The nanobody in this story covers a patch of its target made of a helical face, rich in glutamate, and the strands and loops beside it. That target is a pyridoxamine 5'-phosphate oxidase N-terminal domain-containing protein from Actinomycetes. All structures and binding effects here are computational predictions, and none comes from a laboratory measurement.

Target sequence: MTLSTREREQFLAEPHIGALSVVERPDRAPLTVPIWYQYTPGGELWVRTGPDSRKARAIRSAGRFSLMVQRTEPTVRYVSVEGPVTRTAPDSHELSWEMAARYLPEDQVAAFVEYDRTRLGEHFVLYMRPEHWVAADLGSF

Starting nanobody: QVQLVESGGGLVQAGGSLRLSCAASGFTVEYYFMAWYRQAPGKEREWVAAILPGGGGTKYADSVKGRFTISRDNAKNTVYLQMNSLKPEDTAVYYCYVNPSGRYWGQGTQVTVSA

The two are predicted to dock like this:
């Protein structure tokens, strides 16, 4: 079944573990790694990563990446989106809180952010404009 | 254009209550991760509470859990922070936060809790 625009955007806004894919070399399959991401319907998708990470170098070279999320209950559903990187920004305490609060159990957020605070210079933020979507609900198995 | 306007701060005695409001424009609060932060004099801004889009729920800093409640009213496009059992250490400027394509803050609203 196809998803409406509202359904695919709402699904992407939920805190699923993302599969980030980026072309590293034109003659190879994309690099694919798991990642936390933030997305707001109608807005841009962003990720935090190390500036010298393999994924960051590949994204810098390709200028775009894709991100796929999925679930298996109550139905099998996936949403994949790809588009250009529109900008980068320095990491910050507030962005660390936002990402941790999205994914971690409440009792783990403060500890994660405190650990991460001493390492903010080890990350930056990439924003991507969602341009092309592939989404489906495959029902129950 | 994203805009956040906080209100509802003031002076209150310890044990009292206040409700903060964050009126939003330029986006629909229902679909956004939104948060309240606070900053006491001489301290770093700290996260207080977050509300996740859809049915993702709410989360709170340990220091306010059980006393504060974040909520939203989609019809008014407004996020609230209900603050109960206030303590002097809750004294701070409170900021509403959203990050659709860059960080946006309101102007802040002062909360002062006297002993």
């Amino acid at each position: 079944m196809t998803l409406s625009t509202r359904e695919r955007e709402q699904f992407l806004a939920e805190p699923h573990i993302g599969a980030l894919s980026v072309v590293e070399r034109p003659d190879r399959a994309p690099l694919t790694v798991p990642i936390w991401y933030q997305y707001t319907p109608g807005g841009e998708l962003w990720v935090r990563t190390g500036p010298d990470s393999r994924k960051a170098r590949a994204i810098r070279s390709a200028g775009r990446f894709s991100l796929m999320v999925q679930r298996t209950e109550p139905t099998v559903r996936y949403v994949s989106v790809e588009g250009p990187v529109t900008r980068t920004a320095p990491d910050s305490h507030e962005l660390s809180w936002e990402m941790a609060a999205r994914y971690l159990p409440e009792d783990q957020v403060a500890a994660f952010v405190e650990y991460d605070r001493t390492r903010l210079g080890e990350h930056f933020v990439l924003y991507m404009r969602p341009e092309h979507w592939v989404a489906a609900d495959l029902g129950s198995f | 254009q994203v805009q956040l306007v906080e209100s509802g701060g003031g002076l209150v005695q310890a044990g009292g209550s206040l409700r903060l409001s964050c009126a939003a424009s330029g986006f629909t609060v229902e679909y956004y991760f939104m948060a309240w932060y606070r900053q006491a004099p001489g301290k770093e801004r700290e996260w207080v509470a977050a509300i996740l889009p859809g049915g993702g729920g709410t989360k709170y800093a340990d220091s306010v859990k059980g006393r504060f409640t974040i909520s939203r009213d989609n019809a008014k496009n407004t996020v609230y922070l209900q603050m109960n059992s206030l303590k002097p250490e809750d004294t701070a400027v409170y900021y509403c936060y959203v990050n659709p394509s860059g960080r946006y803050w309101g102007q802040g609203t002062q909360v002062t809790v006297s002993a």

Residues are numbered sequentially along each chain, without an antibody numbering scheme. The starting design, our first lead, lays its CDRs and part of its framework against the helical stretch from target E94 to E106, while CDR1 also reaches target T40 and P41.

## Y97R and R103F

With Y97R and R103F, predicted binding weakens sharply. In the current lead's CDR3, Y97 rests against target E94 and E98 and hydrogen-bonds to E98. R103 forms a salt bridge with target E94, hydrogen-bonds to S92 and leans on L95. The mutant has no reliable binding pose, and this pair alone cannot tell us which mutation is responsible.

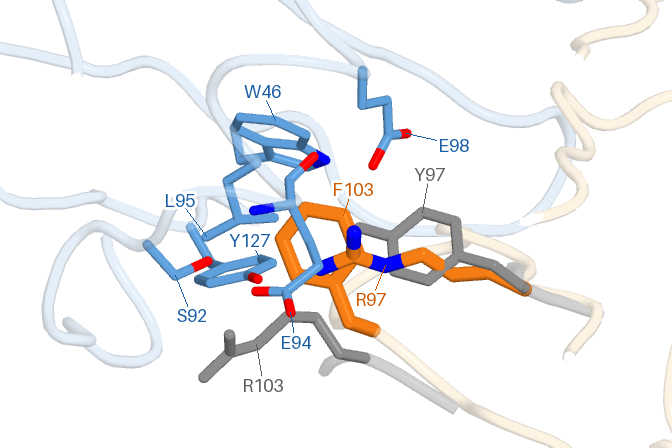
Y97R and R103F laid onto the lead's pose near target S92, E94, L95 and E98, with old side chains in gray, new ones in orange and target residues in blue. These views use one predicted model apiece and draw its polar contacts as dashes; some don't hold up in repeat predictions, and the text doesn't count them.

## F33Y

Now, when it comes to F33Y, predicted binding gets much better. In CDR1, F33 lies against target E98, A101 and R102, and the tyrosine keeps E98 and A101. Nearby, binder L52 settles onto A101, while binder N99 loses its hydrogen bond to E98 and Y31 and W47 give up some packing.

A hydroxyl may suit this partly charged surface, but it makes no identified hydrogen bond, so the contacts leave the size of the gain unexplained. This mutant becomes the current lead.

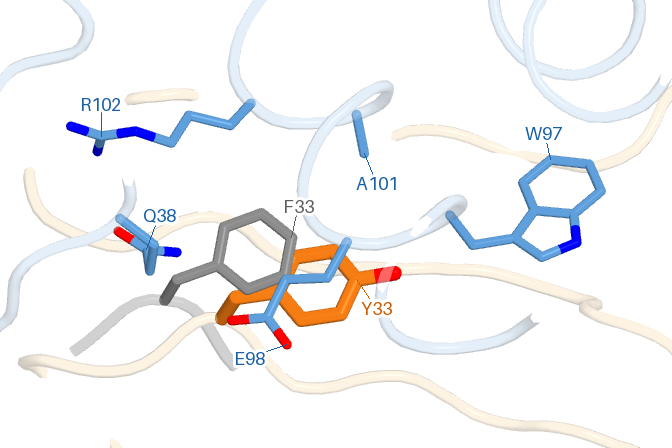
F33Y with target Q38, W97, E98, A101 and R102.

## Y31L

The effect of Y31L on predicted binding is strongly negative. In the current lead, this CDR1 tyrosine only grazes target T40, yet with leucine the nanobody finds no convincing pose. So light a contact does not account for the loss.

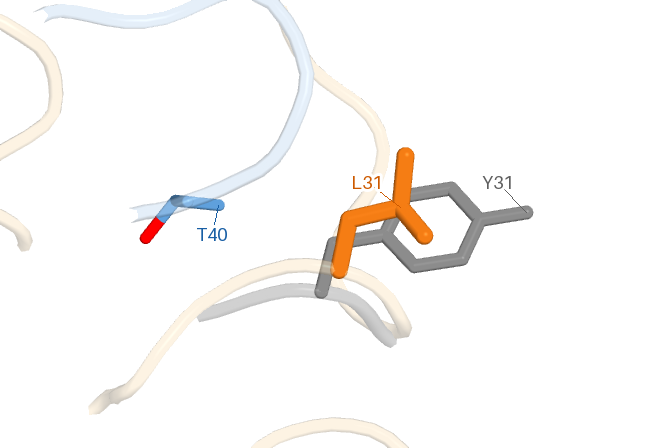
Y31L beside target T40.

## Y97R

With Y97R alone, modelled binding weakens drastically. The binder's tyrosine rests on target E94 and hydrogen-bonds to E98, while the arginine mutant cannot be placed with confidence. A positive charge looks like a natural partner for these glutamates, but a flexible arginine probably cannot replace a flat ring holding a hydroxyl in position. This mutation could be enough to explain the first mutant's result.

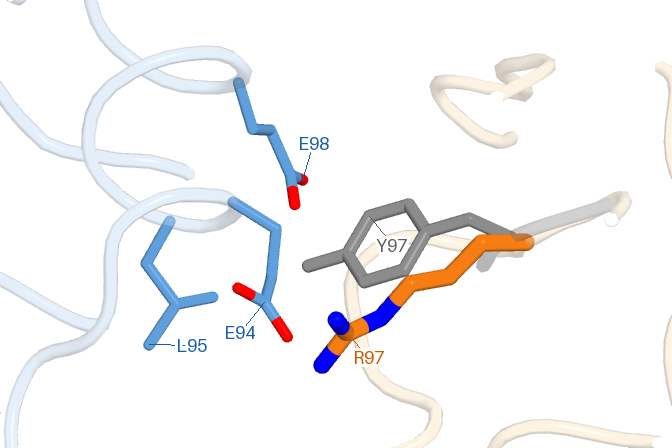
Y97R laid onto the lead's pose near target E94, L95 and E98.

## Y97F and N99Y

Now, when it comes to Y97F with N99Y, predicted binding gets far worse. Phenylalanine keeps the ring at binder position 97 but removes the hydroxyl that bonds to target E98. Also in CDR3, tyrosine adds bulk where N99 sits against target L95. No dependable pose emerges, and either change could be the cause.

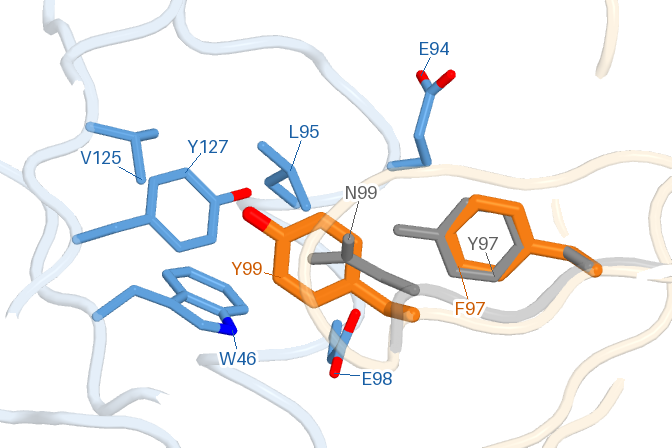
Y97F and N99Y laid onto the lead's pose near target W46, E94, L95, E98 and Y127.

## T58K

The effect of T58K on computed binding is negative. This CDR2 threonine just brushes target E106, and the lysine does no more. Opposite charges yield no salt bridge here, and the contacts offer no clear reason for the decline.

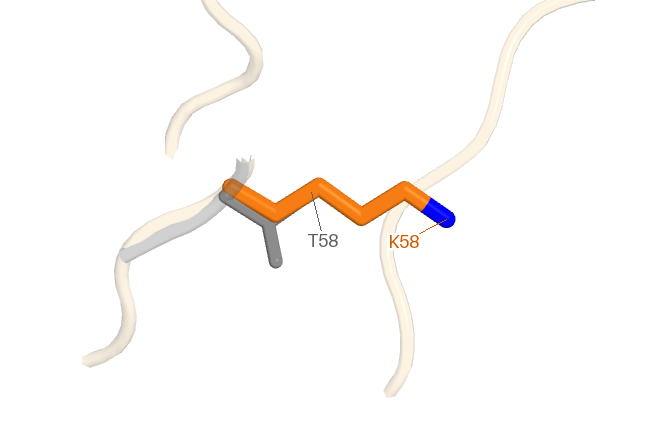
T58K, with no target residue close enough to be drawn.

## Y97H

With Y97H, predicted binding weakens greatly, and again there is no trustworthy pose. Histidine is aromatic and can hydrogen-bond, but it is shorter than tyrosine. It probably cannot both cover target E94 and reach E98. Every substitution tried at binder position 97 removes the tyrosine hydroxyl, which suggests that its placement matters.

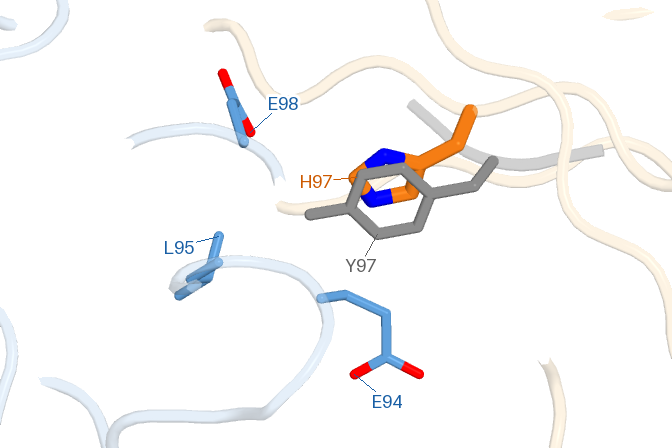
Y97H with target E94, L95 and E98.

## L52F

Now, when it comes to L52F, modelled binding gets much worse. In CDR2, L52 sits against target A101. Phenylalanine keeps that contact and extends to target R102, so touching more of the target is no guarantee of improvement. The larger, rigid ring may fit poorly against the helix.

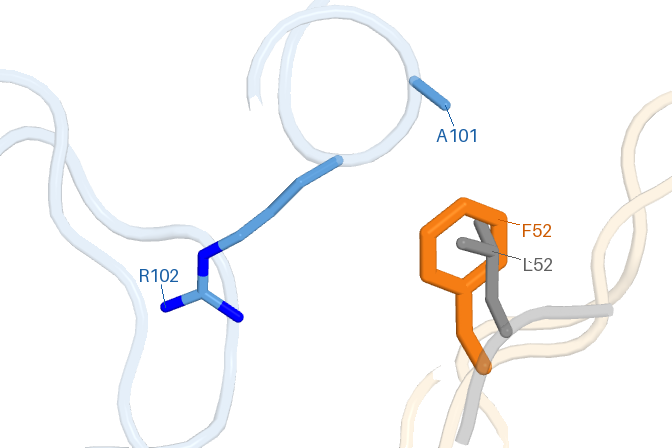
L52F with target A101 and R102.

## K59I

The effect of K59I on predicted binding is heavily negative. In CDR2, K59 hydrogen-bonds to the backbone of target A101 and L104 and lies against A101 and E106. Isoleucine touches target E106 and V109, but its side chain cannot donate a hydrogen bond. Backbone carbonyls near the end of a helix are good partners for a lysine's amino group, and greasy contact apparently cannot make up for losing them.

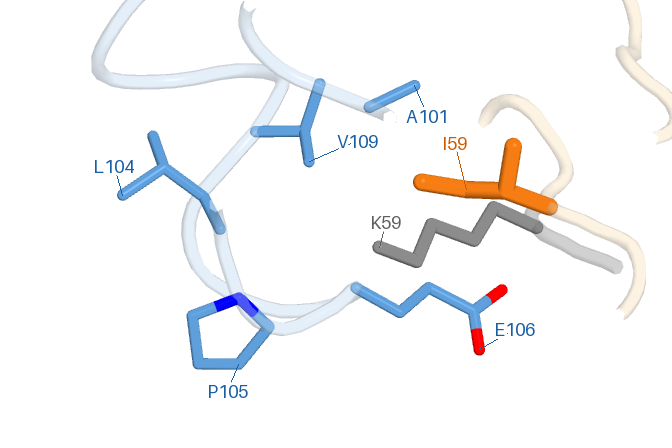
K59I with target A101, L104, E106 and V109.

## G54L and R103L

With G54L and R103L, predicted binding improves. In CDR2, G54 has no lasting contact, and its replacement only skims target Q10 and A13. In CDR3, L103 gives up the arginine's salt bridge to target E94 and hydrogen bond to S92, resting instead against E94 and L95. Binder K59 also loses its packing on target A101.

Leucine plausibly suits target L95 and the carbon portion of E94, and exposed salt bridges often contribute little because water competes for the charges. Still, neither mutation is tested alone, so the credit belongs to the pair. Both join F33Y in the current lead.

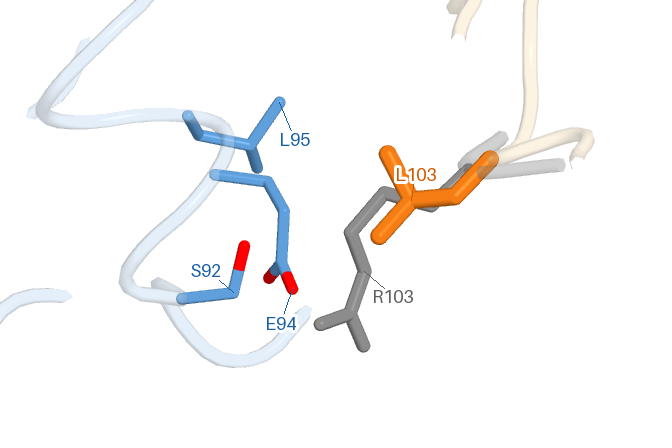
R103L with target S92, E94 and L95.

## Y33N

Now, when it comes to Y33N, predicted binding gets far worse. The binder's Y33 covers target E98 and A101, whereas the asparagine mutant has no well-defined pose. Since phenylalanine and tyrosine both support a pose, the ring's broad surface seems essential, and a small polar group is a poor substitute.

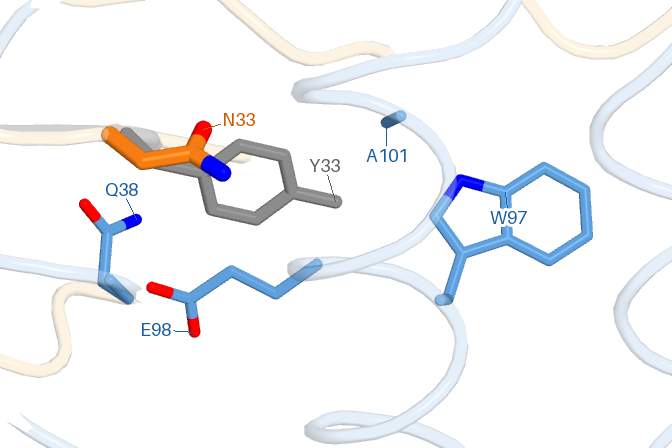
Y33N with target Q38, W97, E98 and A101.

## N99W

The effect of N99W on computed binding is severely negative. Binder N99 now lightly touches target W46, L95, E98 and Y127. That might look like a space to fill, but tryptophan leaves no credible pose. There is probably too little room for a large ring, which would also fit the earlier result for the pair containing N99Y.

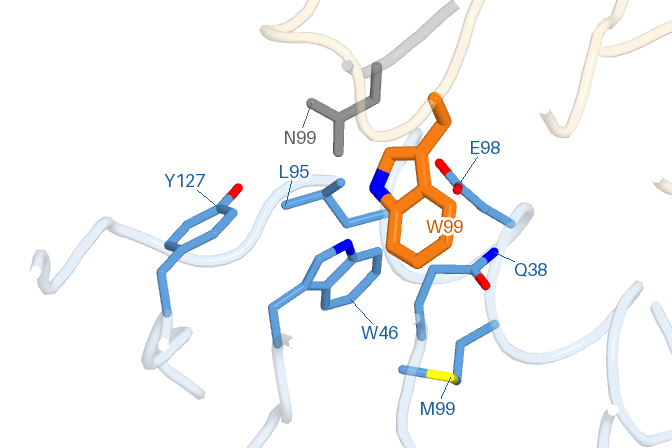
N99W laid onto the lead's pose near target W46, L95, E98 and Y127.

## Y31S

With Y31S, predicted binding holds about steady. In the current lead, Y31 rests on target P41. Serine merely brushes target T40, while binder K59 regains its packing on A101. The ring therefore looks dispensable. Leucine's poor showing may reflect its branched, nonpolar side chain, though it was tested in an earlier lead. The current lead keeps Y31.

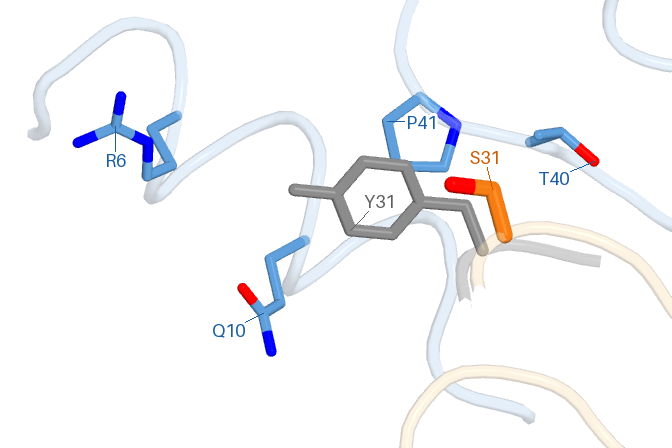
Y31S with target R6, Q10, T40 and P41.

## Y32V and S101Y

Now, when it comes to Y32V with S101Y, modelled binding gets much worse. In CDR1, valine hardly reaches target T40, on which Y32 rests. In CDR3, the backbone hydrogen bond from S101 to target R87 disappears, and the new tyrosine lies against target G43. Binder Y31 picks up target Q10, but L103 slips off target E94.

A side-chain swap that breaks a backbone bond suggests a shifted loop, although the two mutations' effects cannot be separated.

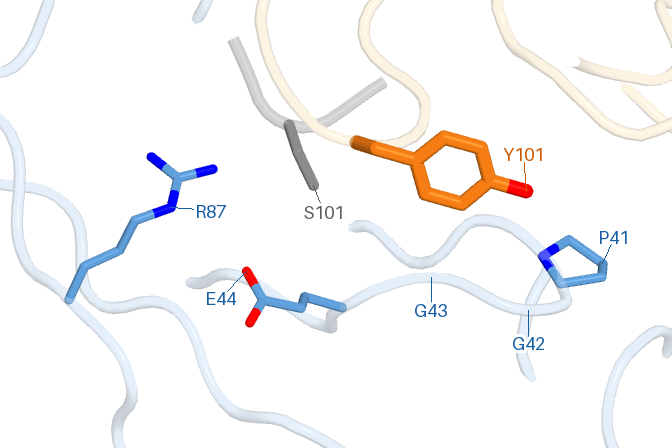
S101Y with target P41, G42, G43, E44 and R87.

## L52V and L54V

The effect of L52V with L54V on predicted binding is roughly neutral. In CDR2, V52 keeps the leucine's contact with target A101, and V54 sits more firmly against target A13 and E14. Binder N99 and S101 gain hydrogen bonds to target Y127 and E44, respectively, and K59 regains its packing on A101, but L103 loses target E94. These gains and losses may offset each other, and the current lead stays.

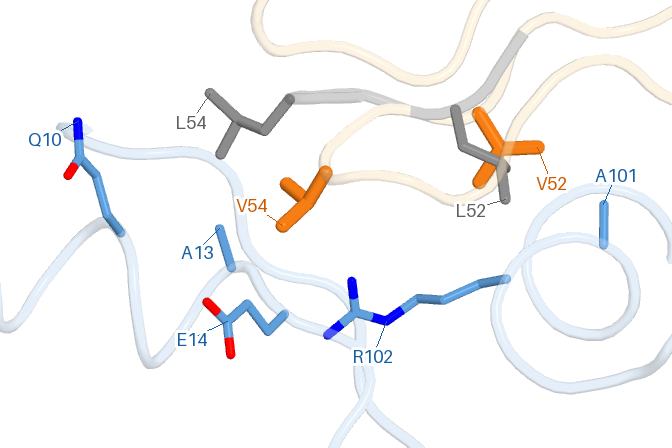
L52V and L54V with target Q10, A13, E14, A101 and R102.

## What this target wants

The best design overall carries F33Y, G54L and R103L. It has a confidently modelled interface and is predicted to bind far better than the starting nanobody.

Final nanobody: QVQLVESGGGLVQAGGSLRLSCAASGFTVEYYYMAWYRQAPGKEREWVAAILPLGGGTKYADSVKGRFTISRDNAKNTVYLQMNSLKPEDTAVYYCYVNPSGLYWGQGTQVTVSA

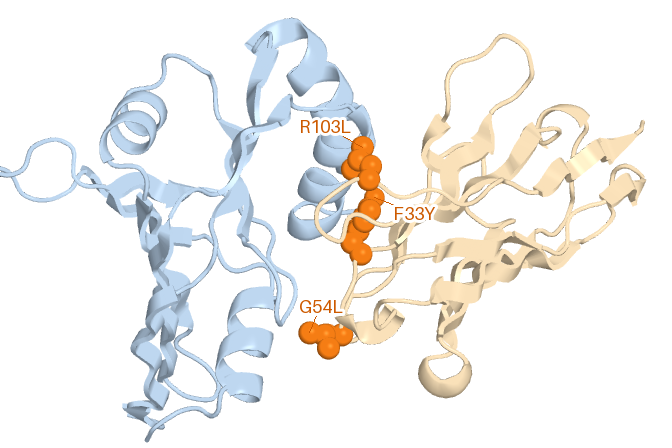
The final complex, with the target in pale blue, the binder in pale orange and side chains that differ from the start as orange spheres.

The predictions favor tyrosine at binder position 33, covering target E98 and A101, and at position 97, resting on E94 and bonding to E98. They favor lysine at binder position 59, where it can reach the backbone of target A101 and L104. A modest aliphatic side chain suits binder position 52, and leucines at 54 and 103 are favored as a pair.

Binder Y32 and S101 are best kept against target T40 and R87, though they were only changed together. The framework also carries the interface, with Y37 and W105 on target E94, W47 on W97, and Y60 and K65 at E106. These positions remain untested.

The predictions argue against large rings at binder positions 52 and 99, asparagine at 33, and leucine at 31, where serine is tolerated. They also discourage adding positive charge simply because glutamates are nearby, as neither Y97R nor T58K helps. On this surface, they favor well-fitted rings and precisely placed hydrogen bonds.